Nanobody design against restriction endonuclease subunit S

The target was restriction endonuclease subunit S from an unclassified Olsenella, possibly a single domain of it: MKIEDICTRICSGGTPKSGKAEYYENGTIPWLNTKEINFNRIQATETFITEEGLNNSSAKWIKPHAVIVAMYGATAGRVAVAETPLTTNQACCNLEVDETIADYRYIYYWGWYRFSVPFSLGCKG

The starting nanobody, numbered sequentially along its chain, was: EVQLVESGGGLVQTGDSLRLSCAASGSTSRFIFAAWFRQAPGKQRELVARVMEGFPPAYADFAKVRFTISRDTAKQTVYLQMSSLRPEDTAVYYCAVPDGTDEYWGQGTQVTVSS

Backbone model:
């Protein structure tokens, strides 16, 4: 059984243009950065974006219980679980598990092992 | 319910070895998966080593040469053998054991490596 066979969607997120304050200031939409991924459950994010930021970027809503993998740089291979609806930056690979087929917690703990070694997820969409 | 107790930490000198133990008590844990994490003061928690039944152990880069994770399923215990310890290994070490849909963590054991 391959990971894509047990997910409803595998996707990356997006980063609203950082020079546009209207995409961030007074935002209420949780927006996860890879620095917050560290084998944990995500209840809240440090950064928020606005509806305008969401609508003008590749950021997209990710369902609770998604398993989120950091893809690049110093955090690569760290894993977290979304506990609330949220969006992510483009460096996150979001595995939305089909809970009618698999328990997302098994996928999350398997990810503690699997993604701490070199990997490829094909998370372009 | 499973309870995890780490032991084996302490104050040692650079170059010393320590073996940490993580013992499970309570009903049934098959130790299908186990991991060691550490957290130094002022730093984020980091994964040190993990083992999964049927697969070779895996390690963080800083641990690959000097640390060995192993399991004794009969004793429901996971070990972390640490050798050639350095001051930067100073941290609280935690074991974590997912079991089914539950996640168990110990209280941690302090390792302090003096120069």
């Amino acid at each position: 059984m391959k990971i894509e066979d047990i997910c409803t969607r595998i996707c990356s997120g997006g980063t609203p243009k950082s020079g546009k304050a209207e995409y961030y200031e007074n935002g209420t939409i949780p927006w996860l950065n890879t620095k917050e991924i560290n084998f944990n459950r995500i209840q809240a994010t440090e950064t928020f974006i606005t509806e305008e930021g969401l609508n003008n970027s590749s950021a997209k809503w990710i369902k609770p219980h998604a398993v989120i993998v950091a893809m690049y740089g110093a955090t690569a291979g760290r894993v977290a679980v979304a506990e609330t609806p949220l969006t992510t930056n483009q460096a996150c690979c979001n595995l939305e598990v089909d809970e009618t087929i698999a328990d997302y917690r098994y996928i999350y703990y398997w990810g503690w092992y699997r993604f701490s070694v070199p990997f490829s997820l094909g998370c372009k969409g | 319910e499973v309870q995890l107790v780490e032991s084996g930490g302490g104050l040692v000198q650079t170059g010393d070895s320590l073996r940490l133990s993580c013992a499970a008590s309570g009903s049934t844990s098959r130790f299908i998966f186990a991991a060691w994490f550490r957290q130094a003061p002022g730093k984020q928690r980091e994964l040190v080593a993990r083992v999964m039944e049927g697969f070779p152990p895996a390690y963080a880069d800083f641990a690959k040469v000097r640390f060995t994770i192993s399991r004794d399923t009969a004793k429901q215990t996971v070990y972390l053998q640490m050798s050639s310890l350095r001051p930067e290994d100073t941290a609280v070490y935690y074991c974590a054991v997912p079991d089914g849909t539950d996640e168990y963590w110990g209280q941690g054991t302090q390792v302090t490596v003096s120069s």

All structures and binding effects described here were inferred by computation, and none was observed experimentally.

The first step made M52Y in CDR2 and E103D in CDR3, and the modelled interface improved. The starting nanobody had no reliable placement on the target. Now Y52 lay against target W110 and Y113, while D103 rested against target R41 and Y108, forming a salt bridge to the arginine and a hydrogen bond to the tyrosine. An aromatic ring and a short acid plausibly suited these partners, although their contributions could not be separated. Both were kept in the running best.

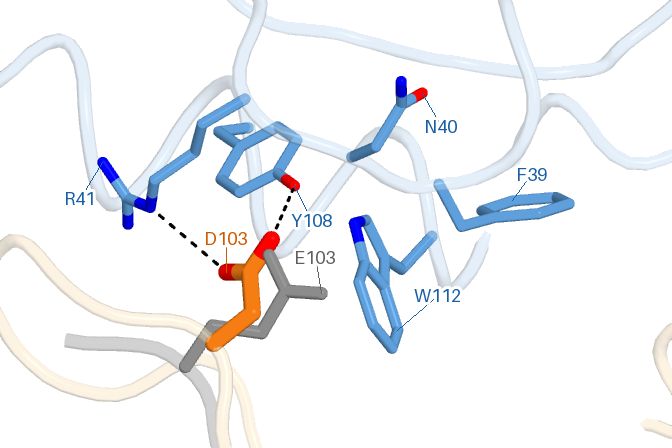
E103D with the old binder laid onto the new pose, showing the old side chain in gray, the new one in orange and target F39, N40, R41, Y108 and W112 in blue. Each close-up shows one of several predicted models, with close polar atoms joined by dashes; the text goes by what most predictions agree on, which may be fewer bonds.

Next came T28I and F33L in CDR1, and predicted affinity increased greatly. Position 28 had no lasting target contact before or after. F33 had touched target W112 and Y113, whereas L33 sat against Y109 and W112. Binder R30 also gained a hydrogen bond to target Y106, and binder I32 settled against the same ring. The smaller leucine may have let the loop seat more closely, but T28I could also have contributed. Both joined the running best.

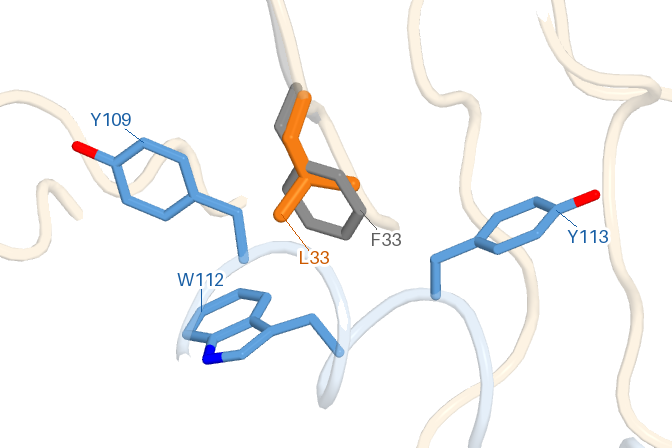
F33L beside target Y109, W112 and Y113.

G100K and T101S in CDR3 gave a much poorer predicted binder and were dropped. The backbone hydrogen bonds survived, from position 100 to target R41 and Y109 and from position 101 to R41. However, binder R30 and I32 lost their contacts with target Y106, suggesting that the change in CDR3 had disturbed the seating of CDR1.

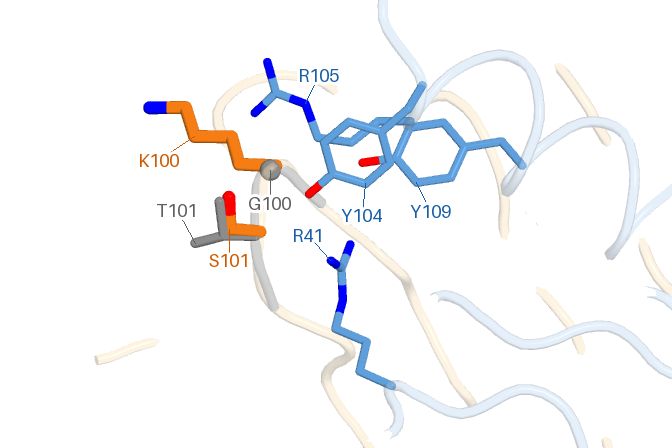
G100K and T101S with target R41, Y104, R105 and Y109.

Pairing T101S with F55Y in CDR2 left predicted affinity essentially unchanged, so the running best stood. Y55 lay on target W110 and Y113 as the phenylalanine had, and S101 retained the backbone bond to target R41. The tolerance of serine here made G100K the likelier cause of the previous loss.

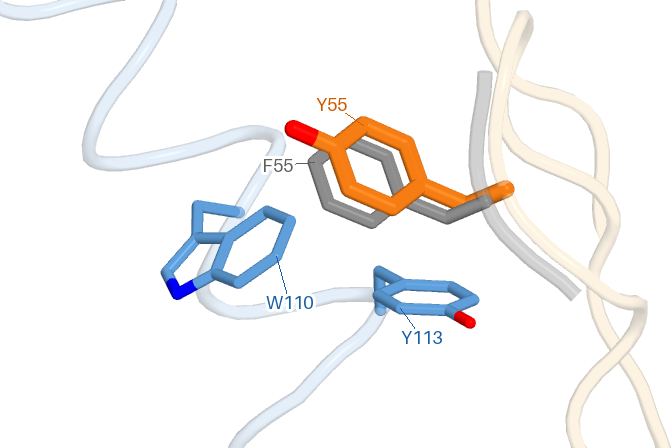
F55Y next to target W110 and Y113.

With I32D and F55Y, the modelled interface deteriorated sharply, and neither was kept. I32 had rested on target Y106 and Y109, and F55 on W110 and Y113, but the variant could not be placed reliably. Since Y55 had just been tolerated, the aspartate probably contributed, at least in this pairing, by replacing a hydrophobic contact with a charge.

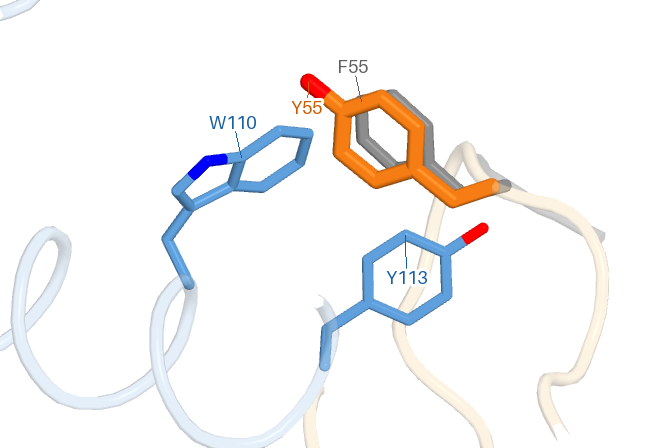
F55Y near target W110 and Y113, with the variant laid onto the earlier design's pose.

The following step combined G54K with F55Y. Its predicted effect was strongly negative, and it was discarded. G54 had made no persistent target contact, yet the variant lacked a dependable pose. Glycine can adopt backbone angles that are unfavorable for lysine, so it may have shaped the CDR2 turn that presented residue 55 to target W110 and Y113.

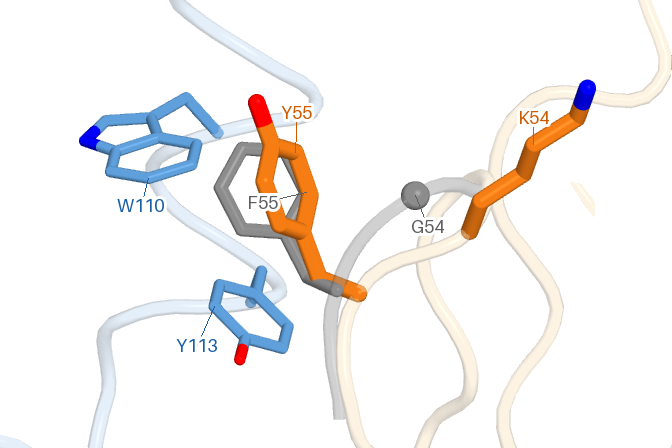
G54K and F55Y laid onto the earlier design's pose, with target W110 and Y113.

For I32R in CDR1 and A96S in CDR3, predicted affinity decreased markedly, and the running best was retained. R32 gave up the isoleucine's packing on target Y106 and Y109, while S96 still touched target W112. Binder D103 gained packing and a hydrogen bond with target Y109 but stopped packing on R41. The hydrogen bonds from binder R30 to target Y106 and from binder T101 to target R41 also vanished. The binder appeared to have shifted, and either substitution could have been responsible.

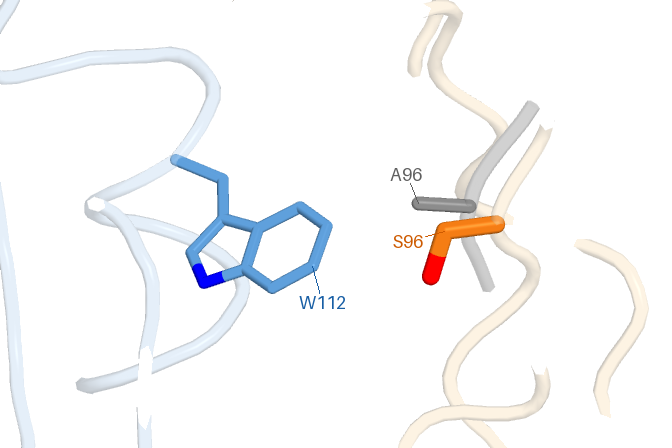
A96S beside target W112.

P56T in CDR2 with D103P in CDR3 made a far poorer predicted binder, which was set aside. P56 had formed a backbone hydrogen bond to target Y113, and D103 had engaged target R41 and Y108. No credible pose remained. Proline cannot supply the aspartate's salt bridge and also constrains the backbone, which offered a likely explanation, although P56T was not tested separately.

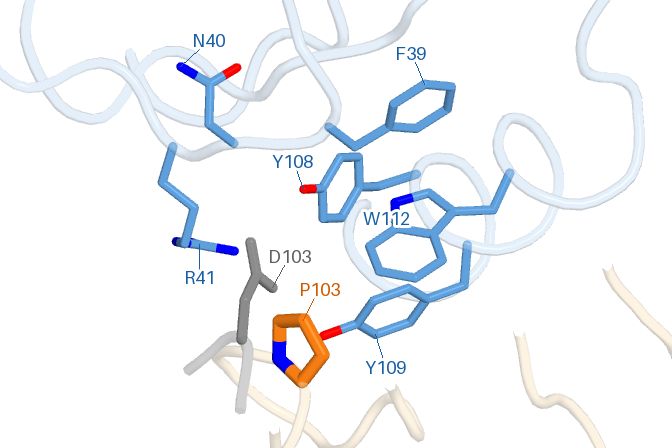
D103P among target F39, N40, R41, Y108, Y109 and W112.

When I32D was combined with F55R, predicted affinity decreased steeply, and the pair was rejected. Neither new residue held a stable contact, so the packing of I32 on target Y106 and Y109 and of F55 on W110 and Y113 disappeared together. Binder R30 also lost its bond to target Y106, and binder D103 its packing on target R41. Giving up hydrophobic contacts in both loops at once may have loosened the whole interface.

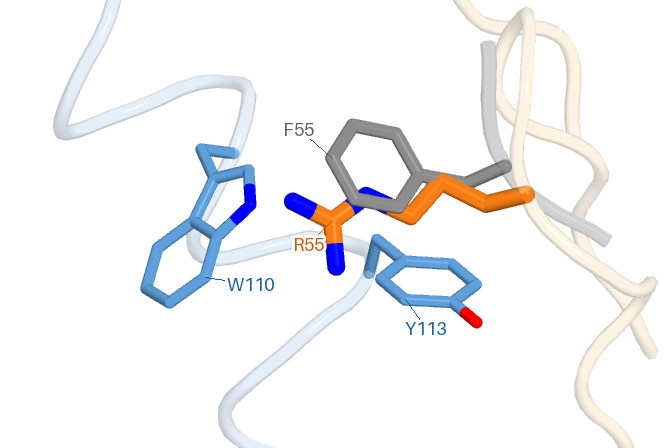
F55R with target W110 and Y113.

L33Y and F55V had a large negative predicted effect and were not carried forward. L33 had fitted against target Y109 and W112, and F55 against W110 and Y113, but the variant had no trustworthy placement. Tyrosine may have been too bulky at 33, or the short, branched valine may have covered too little of the target's rings.

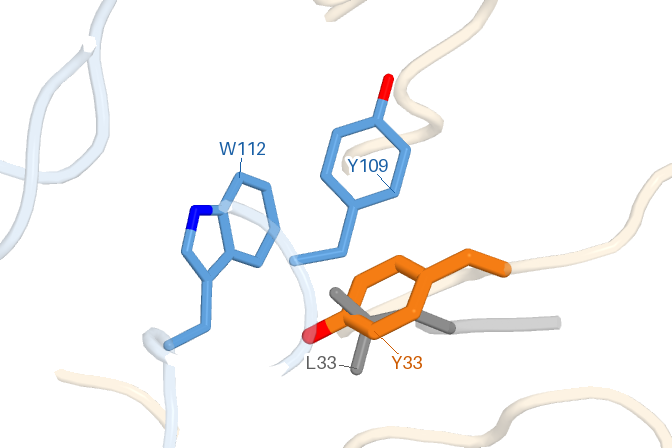
L33Y beside target Y109 and W112.

I32D together with D102Y in CDR3 left the modelled interface about as good as before, and the running best did not change. D32 lost the packing on target Y106 and Y109, while Y102 only grazed target R41, as the aspartate had. Isoleucine at 32 was therefore dispensable in at least one setting. The contacts did not explain why this pairing was tolerated when the earlier ones with I32D were not.

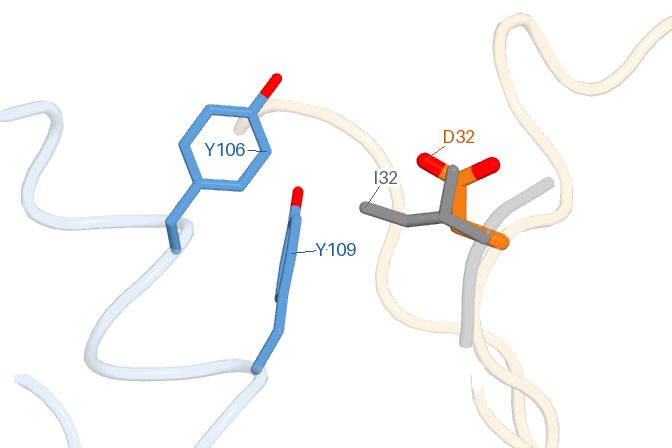
I32D near target Y106 and Y109.

After L33W and P56M, the modelled interface deteriorated severely, and both were abandoned. The variant had no reliable pose in which to preserve the packing of L33 on target Y109 and W112 or the backbone bond of P56 to Y113. Phenylalanine, tyrosine and tryptophan at 33 had now each appeared in poorer predicted binders than the leucine design. This suggested limited room, though every comparison included another substitution.

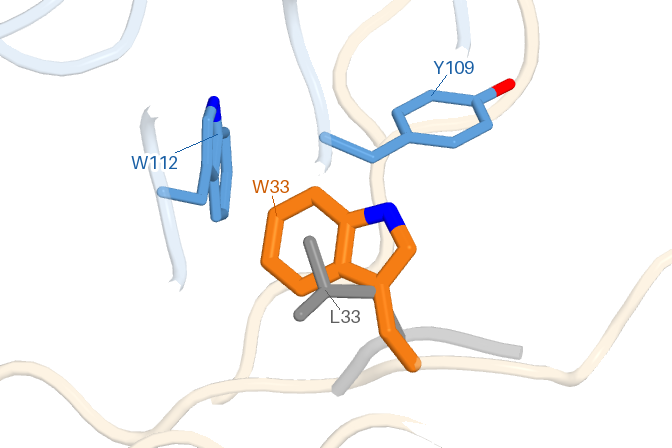
L33W laid onto the earlier design's pose, with target Y109 and W112.

The predicted effect of T101E and D102E was roughly neutral, and they were not adopted. E101 kept the backbone hydrogen bond to target R41, and E102 merely brushed that residue, like D102 before it. Neither glutamate formed a salt bridge, which may be why extra negative charge near the arginine brought no benefit.

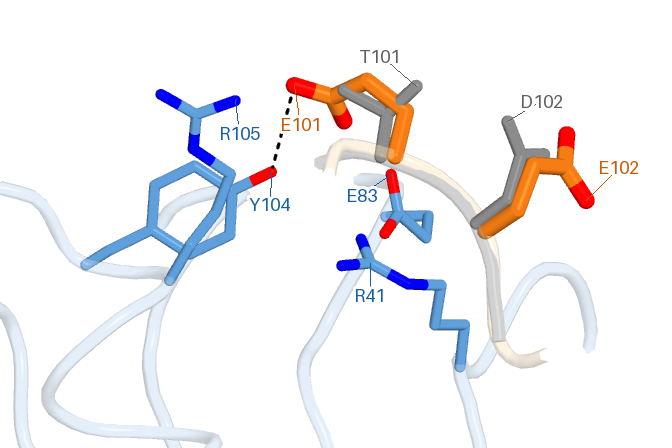
T101E and D102E with target R41, E83, Y104 and R105.

R50L in CDR2 and P98Y in CDR3 decreased predicted affinity substantially, leaving the running best in place. R50 had hydrogen-bonded to the backbone of target W112 and Y113 and to S116, while lying against Y113. P98 had nestled against target Y109 and W112. The variant could not be positioned with confidence. Leucine lacks the arginine's hydrogen-bond donors, and tyrosine is much larger than proline, so either could have disrupted the fit.

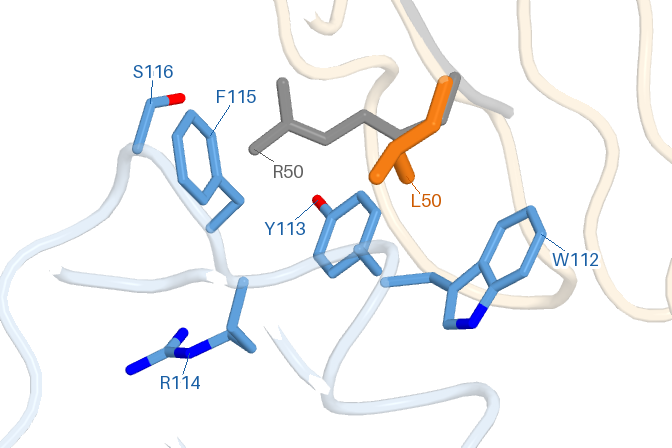
R50L laid onto the earlier design's pose, with target W112, Y113, R114, F115 and S116.

The variant carrying A35E in CDR1 and F55W was a much poorer predicted binder and was discarded. A35 had sat against target W112, and F55 against W110 and Y113, but no dependable pose emerged. A charged glutamate probably fitted badly where a methyl group had met the tryptophan, although the larger ring at 55 could also have interfered.

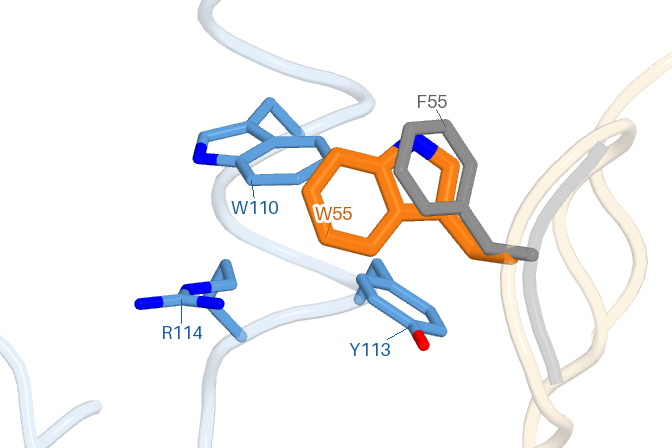
F55W laid onto the earlier design's pose, near target W110, Y113 and R114.

With F55R and P56N, predicted affinity held about level, and the running best stayed. R55 lay against target W110 and Y113 this time, N56 preserved the backbone bond to Y113, and binder L33 gained a contact with Y113. Arginine's long chain and flat charged group can pack on aromatic rings, so it apparently could stand in for phenylalanine here, though it had not done so alongside I32D.

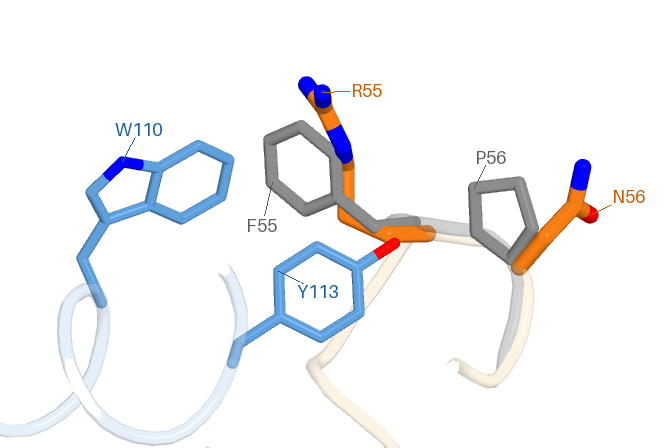
F55R and P56N beside target W110 and Y113.

A96I and T101Q had a strongly negative predicted effect and were not kept. I96 still touched target W112, but Q101 lost the backbone bond to target R41 and only skimmed R41, R105 and Y109. Binder Y52 gained packing on target Y106, while binder R30 lost its bond to that tyrosine. Target R41 also lost the backbone bond from binder G100 and the packing from binder D103. Because position 101 had accepted serine and glutamate, the extra bulk at 96 was the likelier cause of the displacement.

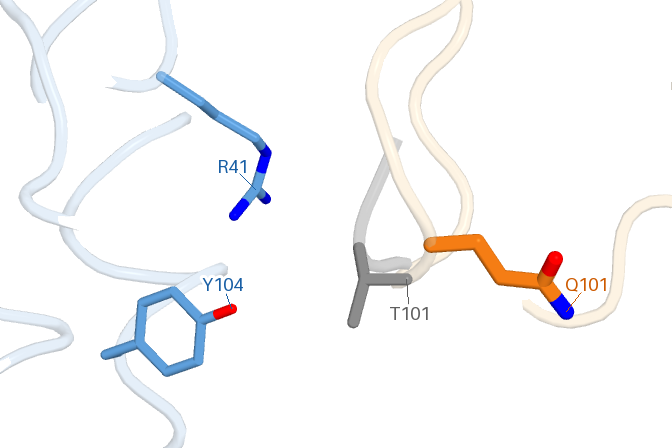
T101Q near target R41 and Y104.

The best design overall came from the second step and carried T28I, F33L, M52Y and E103D. It was a far better predicted binder than the starting nanobody, with a confidently modelled interface.

Its sequence was: EVQLVESGGGLVQTGDSLRLSCAASGSISRFILAAWFRQAPGKQRELVARVYEGFPPAYADFAKVRFTISRDTAKQTVYLQMSSLRPEDTAVYYCAVPDGTDDYWGQGTQVTVSS

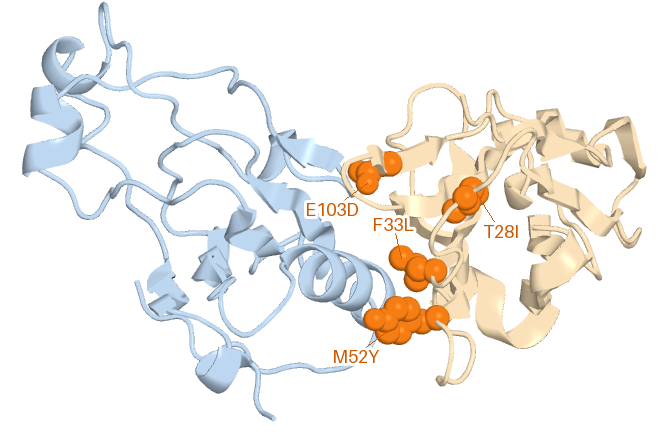
The final complex, with the target in pale blue, the binder in pale orange and the side chains that differ from the start as orange spheres.

The predictions favored a binder that fitted closely around the target's aromatic helical surface, from Y106 to Y113. Target W112 was surrounded by compact binder residues, L33, A35, A96 and P98, together with framework F37 and W105. Binder Y52 and F55 covered target W110 and Y113, with tyrosine or, in one pairing, arginine also accepted at 55. Binder I32 packed on target Y106 and Y109, although it could be replaced in one setting.

Around this core, the predictions favored a short acid at binder 103 for target R41 and Y108, and arginine at binder 50 for the backbone of target W112 and Y113 and for S116. Binder R30 bonded to target Y106, a link lost in every poorer variant that retained a pose. Binder positions 56, 100 and 101 bonded through the backbone. Of these, 56 and 101 tolerated some other side chains, as did the peripheral 102, while glycine appeared preferable at 100 and at the noncontacting 54.

The models argued against large aromatics at binder 33 or 98, added bulk or polarity at 35 or 96, removal of the polar groups at 50 or 103, and changing 32 and 55 together. Because substitutions always came in pairs, these preferences for individual positions remained inferences.